Designing a minibinder against a Gemmatimonadota DUF5666 protein

The site on this DUF5666 domain-containing protein, from unclassified Gemmatimonadota, posed a mixed chemical problem. Greasy side chains lay beside charged arginines and polar backbone, and a binder covering them had to make up for the water it displaced.

The target sequence: MRYLPRAAALAAILVTPALTSAPVQPSTYTYRGTVHTVQPRAGSLELITGVGFALRLVQMRAVAATRIEKAGVAIALADLKPGDVVRADCRRTTMGLVADRIIEIDGTAAR

The starting 63-residue minibinder: DEEEKEFEKFMKKVQEDPKLLVKFMKPLIKVAEENGVVPEDDYMDFGSKELFREAYKKFKKEN

In silico complex, binder last:
């Protein structure tokens, strides 16, 4: 399940790379947050981001090109667990947010 | 009052404790959905202190 997606309309855009009204520069986003759920087979995860009453759940995809690291060492998406604190550098695409890099930071902040 | 102070202390603790935060998200999502909050694009914004207060009451009952 995913958030109300531009992805259904975005899937139609898959075939028009140069002609897609793409922005002059791809929209990029950096999220720092706590892993809420991870679906390794689906290649997706949700982060809890924000502070106080401005908390959000942010859904994103991890694909084959996504670099996932802990302490400078490459790890798999399945190695991320709920409660881990990460930074994710993402691009917004026609199919939603796709992570380019996910770095586990202070992964035991809870102790 | 005392309940409000307890709630505010809980919310500060949630911000400092990732495992507690993860546990709290279940009732928070449930309350948000019950109140008609819908996801936008790639995120779900819970939006109001009242939703968090309702979620805290459910969390206390279940934990």
């Amino acid at each position: 399940m995913r958030y109300l997606p531009r992805a259904a309309a975005l899937a139609a855009i898959l075939v028009t790379p140069a002609l897609t009204s793409a922005p002059v520069q791809p929209s990029t986003y950096t999220y720092r947050g706590t892993v809420h759920t991870v679906q390794p087979r689906a290649g997706s995860l949700e982060l809890i981001t924000g502070v106080g009453f401005a908390l959000r759940l942010v859904q994103m995809r991890a694909v084959a090109a996504t670099r996932i690291e802990k302490a400078g060492v490459a790890i798999a998406l399945a190695d991320l667990k709920p409660g881990d604190v990460v930074r994710a550098d993402c691009r917004r695409t026609t199919m939603g947010l796709v992570a380019d890099r996910i770095i586990e930071i202070d992964g035991t902040a809870a102790r | 009052d005392e309940e409000e102070k307890e709630f505010e202390k809980f919310m500060k603790k949630v911000q400092e404790d990732p495992k507690l935060l993860v546990k709290f998200m279940k009732p928070l999502i449930k309350v948000a959905e019950e109140n008609g909050v819908v996801p936008e694009d790639d995120y779900m914004d819970f939006g109001s202190k009242e939703l968090f207060r309702e979620a805290y009451k459910k969390f206390k009952k279940e934990n």

In the starting model, the binder's first and third helices met target F53 in a loop, its second helix lay over target I48 and L57, and its short strand ran alongside target L55 to Q59. All structures and binding outcomes here were computed, and none was measured. Each trial mutated the parent sequence, meaning the best design up to that point.

1. The Q15->L + P18->K variant was predicted to bind about equally well. In the binder's first helix, leucine gave up glutamine's hydrogen bond to the backbone of target G52. In the second, lysine kept proline's contacts with target G83 and V85 and added T34. Gains and losses may have cancelled, and the parent sequence stayed.

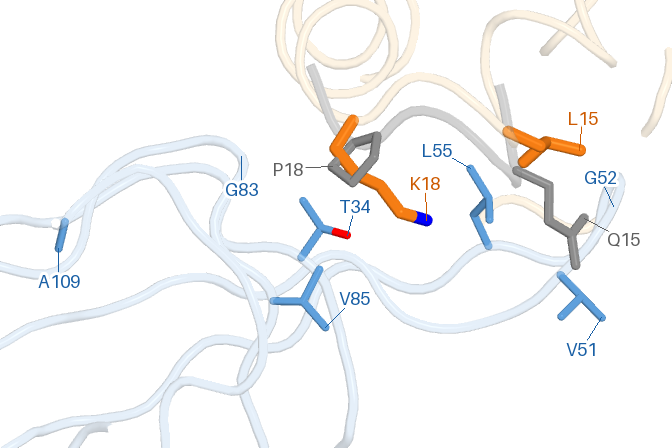
Q15->L + P18->K near target T34, G52, G83 and V85, with old side chains gray, new ones orange and target residues blue. Here and below, any dashes link polar atoms that lie close in one sampled model; the text counts only contacts that most of the models share.

2. For this binder, D17->E + F46->D hindered predicted binding. Loop position 17 made no lasting target contact either way. In the binder's strand, F46 had rested against target L55, R56 and L57, whereas aspartate only grazed F53, and the binder shifted position. A carboxylate probably suited this greasy stretch poorly.

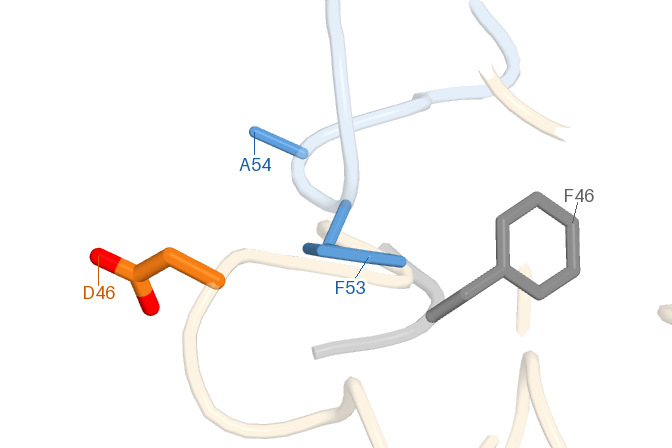
F46->D near target F53 and A54, with the old binder laid onto the new pose.

3. The binder was changed by K26->T + F52->Y, and what followed was enhanced binding in the model. Position 26, in the second helix, had no steady partner before or after. In the third helix, tyrosine preserved phenylalanine's packing against target F53 and L55 and added hydrogen bonds to the backbone of both. Its hydroxyl was the likelier source of the gain, though it was not tested alone. Both mutations entered the parent sequence.

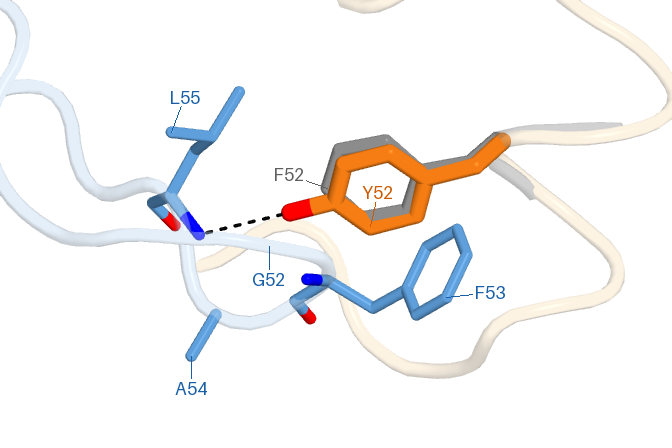
F52->Y beside target G52, F53, A54 and L55.

4. With Q15->E + M44->Y, the binder was expected to bind less avidly. Glutamate touched target V51 as glutamine had. Strand position 44 kept its backbone hydrogen bond to target L57, and tyrosine added packing there. These contacts did not explain the decline.

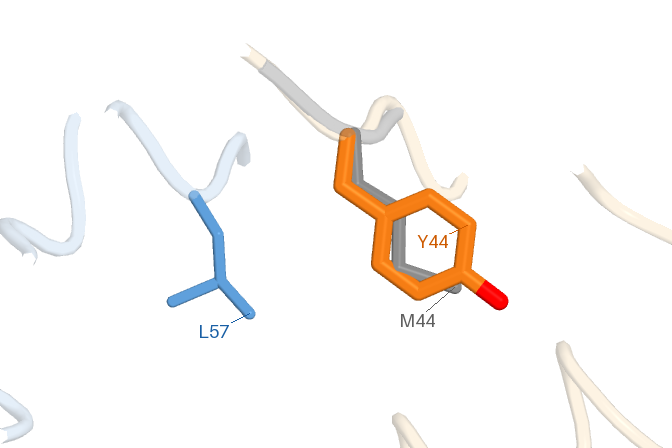
M44->Y beside target L57.

5. The F7->L + Y52->Q variant bound far worse in the prediction. In the first helix, leucine lost phenylalanine's contact with target F53. Glutamine replaced tyrosine's packing and hydrogen bonds at target F53 and L55 with a bond to the G52 backbone. Binder M11 also left target F53, so removing both rings plausibly dismantled the hydrophobic shelter around it.

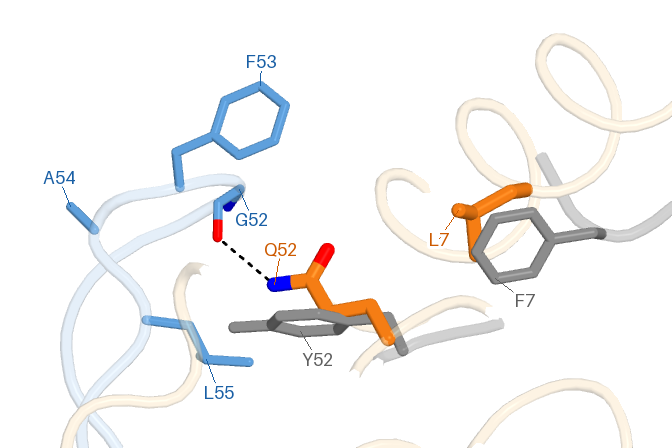
F7->L + Y52->Q around target G52, F53 and L55.

6. In the model, Q15->K + M25->W greatly hindered binding. Lysine lost glutamine's contact with target V51. In the second helix, M25 had covered target H36, I48 and L57, and tryptophan spread onto L55 and R56 as well. Binder F46 lost those same partners, and binder I29 lost target L57, suggesting that the bulky indole crowded out its neighbours.

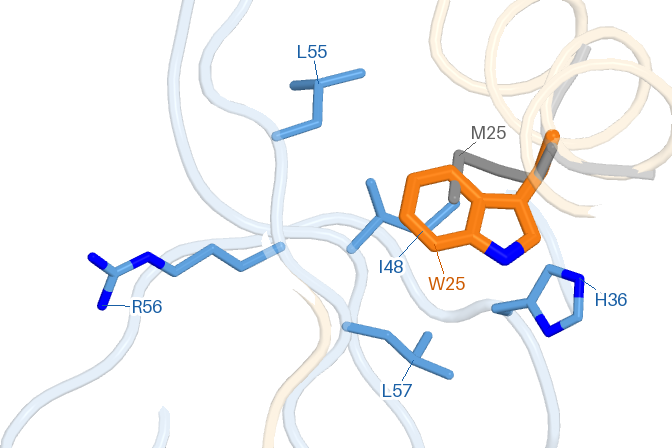
M25->W among target H36, I48, L55, R56 and L57.

7. The binder received Y43->F + Y52->R, and a large predicted impairment followed. In the strand, phenylalanine retained target R56 and V58 and added Y31. Arginine still engaged target F53 but lost tyrosine's packing and hydrogen bond at L55. A flexible, charged chain was probably a poor substitute for the ring.

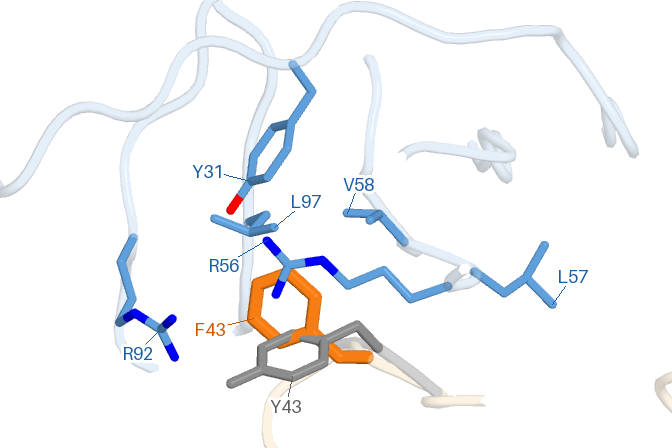
Y43->F near target Y31, R56 and V58.

8. With M25->E + K49->V, the modelled binder held the target far less avidly. Valine, in the third helix, touched target F53 as lysine had. Glutamate stayed against target H36 and I48 but lost L57. Partly burying a charge where methionine had lain seemed the likeliest cost, although valine may have contributed.

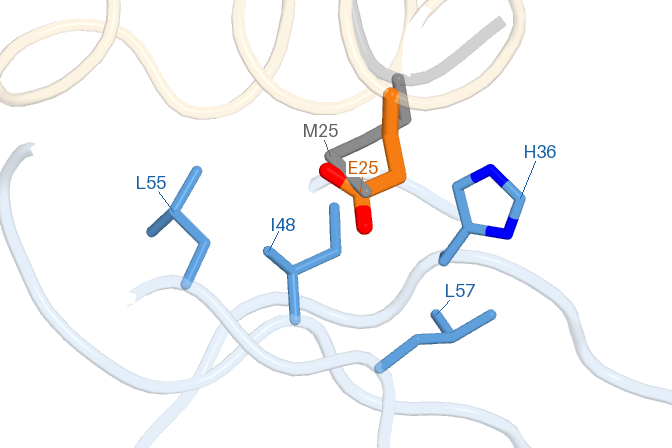
M25->E near target H36, I48 and L57.

9. The Y43->M + F46->I variant was predicted to bind better. Methionine kept target R56 and V58 and reached Y31. Isoleucine gave up phenylalanine's packing along target L55 to L57, but its backbone hydrogen-bonded to that of L55. Fuller strand pairing may have outweighed the losses, which included the salt bridge from binder D42 to target R92 and the hydrogen bond from binder Y52 to target F53. Both mutations were carried into the parent sequence.

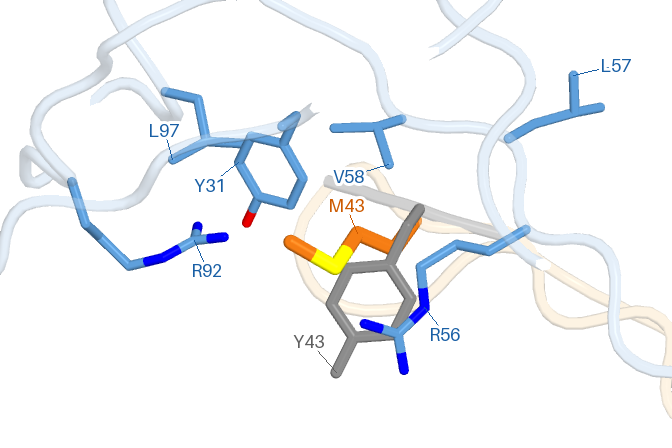
Y43->M near target Y31, R56 and V58.

10. For this binder, P39->I + M43->E was computed to be binding-neutral. Isoleucine, in the loop before the strand, brushed target Q59, where proline had made no steady contact. Glutamate traded methionine's packing against target Y31 and R56 for a hydrogen bond and a salt bridge, respectively. Those bonds perhaps only repaid the cost of stripping water from the charge, and neither mutation was kept.

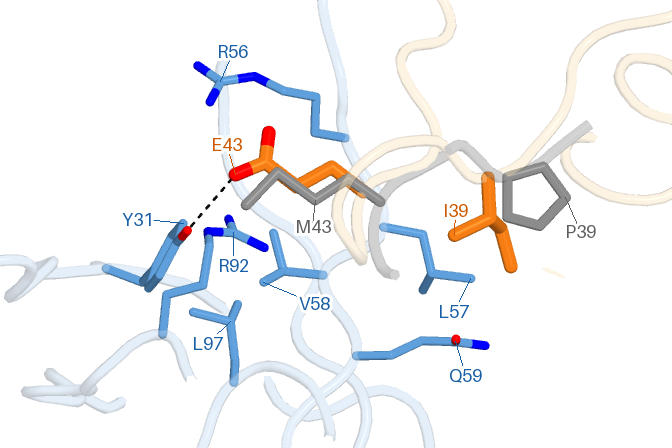
P39->I + M43->E near target Y31, R56, V58 and Q59.

11. The binder was changed by P18->K + M43->E, with no net effect on predicted binding. Lysine exchanged target G83 for T34 while keeping V85. Glutamate again bonded to target Y31 and R56, this time retaining methionine's packing partners too. Position 43 appeared to accept either a greasy or an acidic side chain.

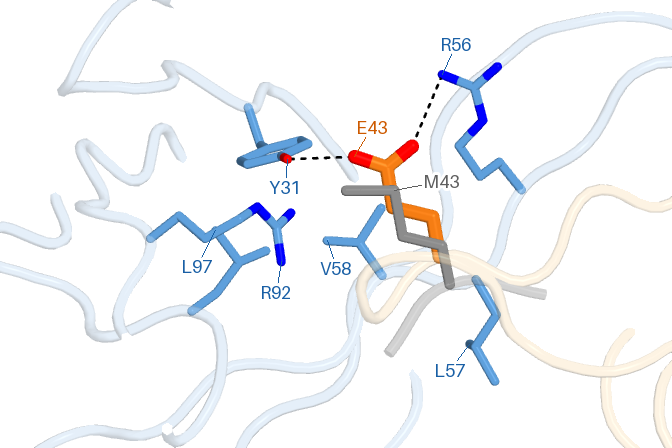
M43->E near target Y31, R56 and V58.

12. With P18->K + M25->F, the binder was expected to bind much as before. Lysine again moved from target G83 to T34. Phenylalanine kept methionine's contacts with target H36, I48 and L57 and added L55. Uncharged and smaller than tryptophan, it apparently fitted without dislodging binder I29, but the parent sequence was retained.

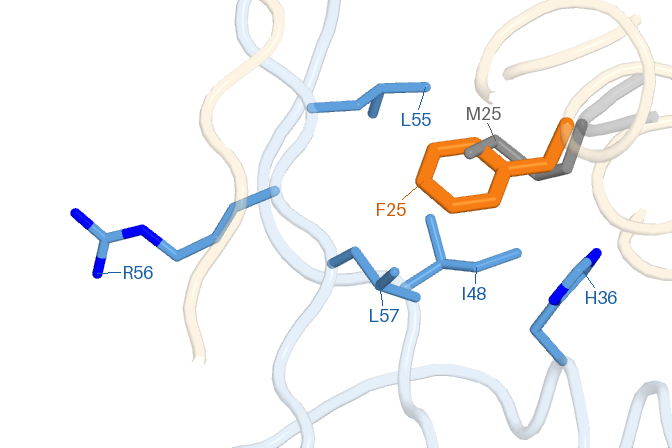
M25->F among target H36, I48, L55 and L57.

13. The L21->G + D42->S variant bound worse in the model. In the second helix, L21 had covered target T34 and I48, while glycine scarcely reached I48. Serine preserved the binder loop's backbone hydrogen bond to target Q59 and added packing against Q59 and L97. The missing leucine was the more plausible cause, since glycine leaves a gap and tends to destabilize helices.

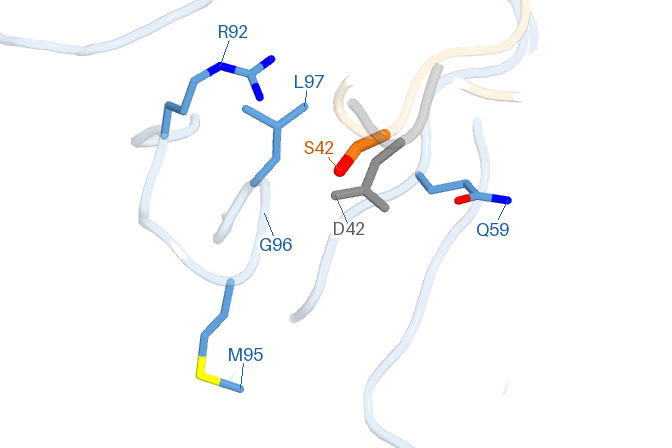
D42->S near target Q59, R92 and L97.

14. By prediction, P18->K + P39->I was neutral for binding. Lysine added target T34 to proline's G83 and V85, and the previously unengaged position 39 skimmed target Q59. These extra contacts seemed to be worth little.

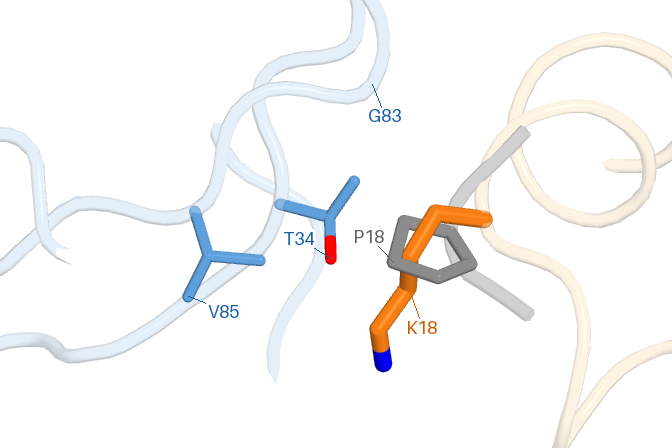
P18->K beside target T34, G83 and V85.

15. The binder took on D42->G + K49->R, and no net change in computed binding followed. Glycine maintained the backbone hydrogen bond to target Q59, which requires no side chain. Arginine lay against target F53 as lysine had, presumably because both offer a long hydrocarbon stem.

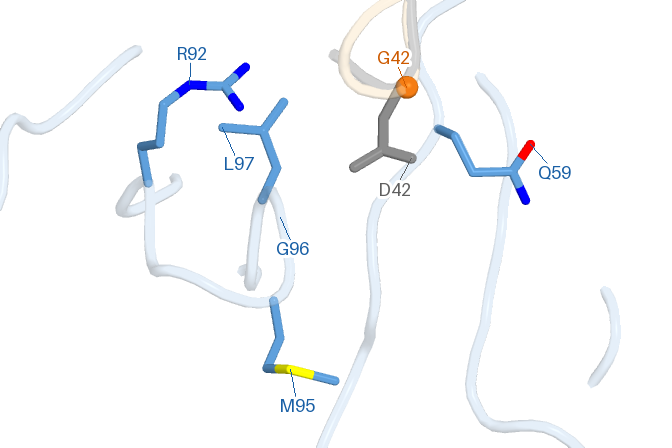
D42->G near target Q59, R92 and G96.

16. With I46->L + Y52->K, the binder was predicted to bind less avidly. Leucine kept the backbone bond to target L55 and added packing there. Lysine still touched target L55 but left F53, and the hydrogen bond moved from L55 to G52. Binder F7 and M11 lost target F53 too, again suggesting that the ring at 52 organized this cluster.

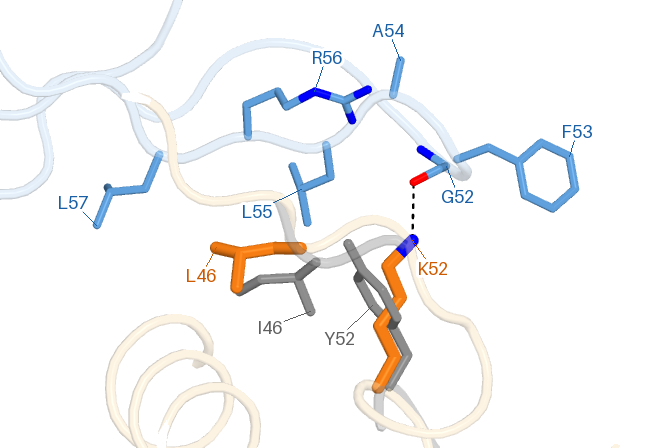
I46->L + Y52->K near target G52, F53 and L55.

17. For this binder, D45->N + K49->R left modelled binding about the same. In the strand, asparagine replaced aspartate's salt bridge to target R56 with a hydrogen bond and kept the packing. Arginine again took lysine's place against target F53. A negative charge at 45 therefore looked dispensable.

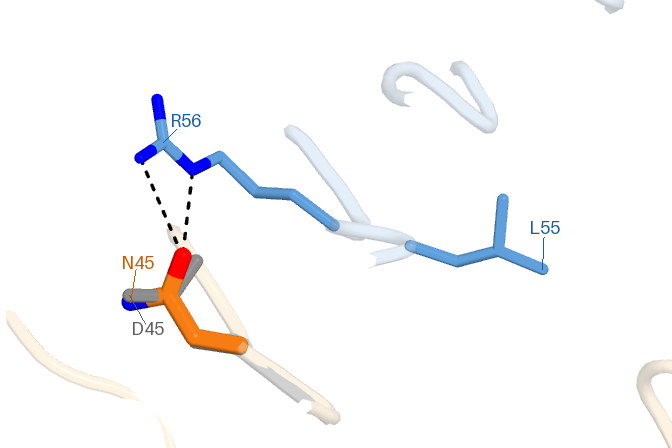
D45->N beside target L55 and R56.

18. The Q15->N + M43->Y variant was expected to bind about equally well. Glutamine had only grazed target V51 and G52, whereas asparagine hydrogen-bonded to the G52 backbone. Tyrosine kept methionine's packing and added hydrogen bonds to target Y31 and R92. That its return carried no evident cost hinted that I46 had mattered more in trial 9. The parent sequence stayed.

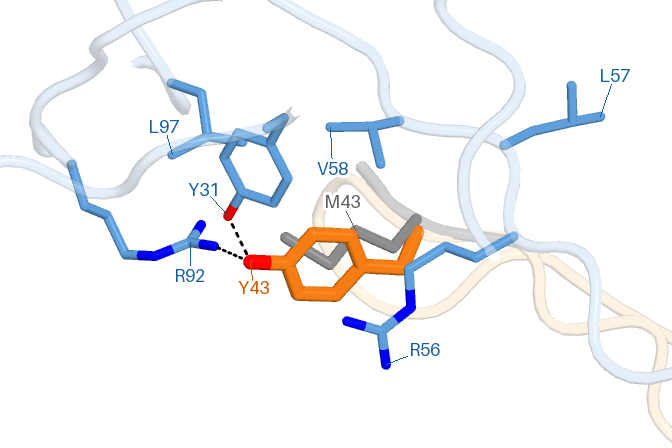
M43->Y near target Y31, R56, V58 and R92.

The best design came from trial 9 and carried K26->T + Y43->M + F46->I + F52->Y. It was predicted to bind far better than the start, with a confidently modelled interface.

Its sequence: DEEEKEFEKFMKKVQEDPKLLVKFMTPLIKVAEENGVVPEDDMMDIGSKELYREAYKKFKKEN

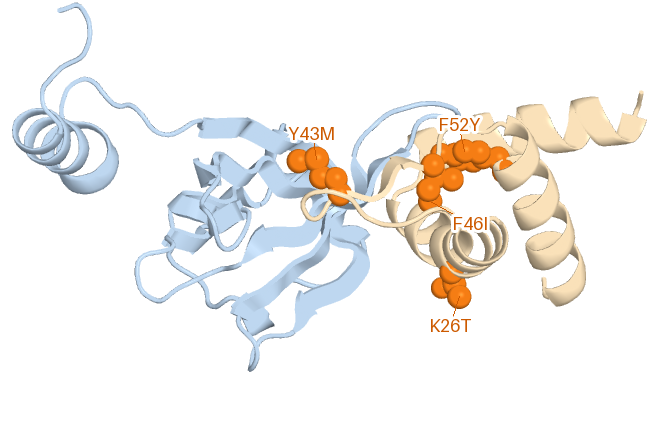
The final complex, with the target pale blue, the binder pale orange and the side chains that differ from the start as orange spheres.

Because mutations came in pairs, what this target wanted at each position remained an inference. The predictions favored an aromatic ring at binder position 52, preferably tyrosine, which covered target F53 and L55 and bonded to the L55 backbone. Binder F7, M11 and K49 completed the enclosure of target F53. Over target I48 and L57, they favored a hydrophobic helix face, with leucine at 21, methionine or phenylalanine at 25, and I29 alongside. They also favored backbone pairing of binder positions 42, 44 and 46 with target Q59, L57 and L55, with isoleucine at 46.

Binder positions 18, 39, 42, 43 and 45 tolerated other side chains, and extra polar bonds from 43 brought no clear predicted gain. The changes to avoid were glutamine, arginine or lysine at 52, glutamate or tryptophan at 25, aspartate at 46 and glycine at 21, along with the unexplained pair Q15->E + M44->Y.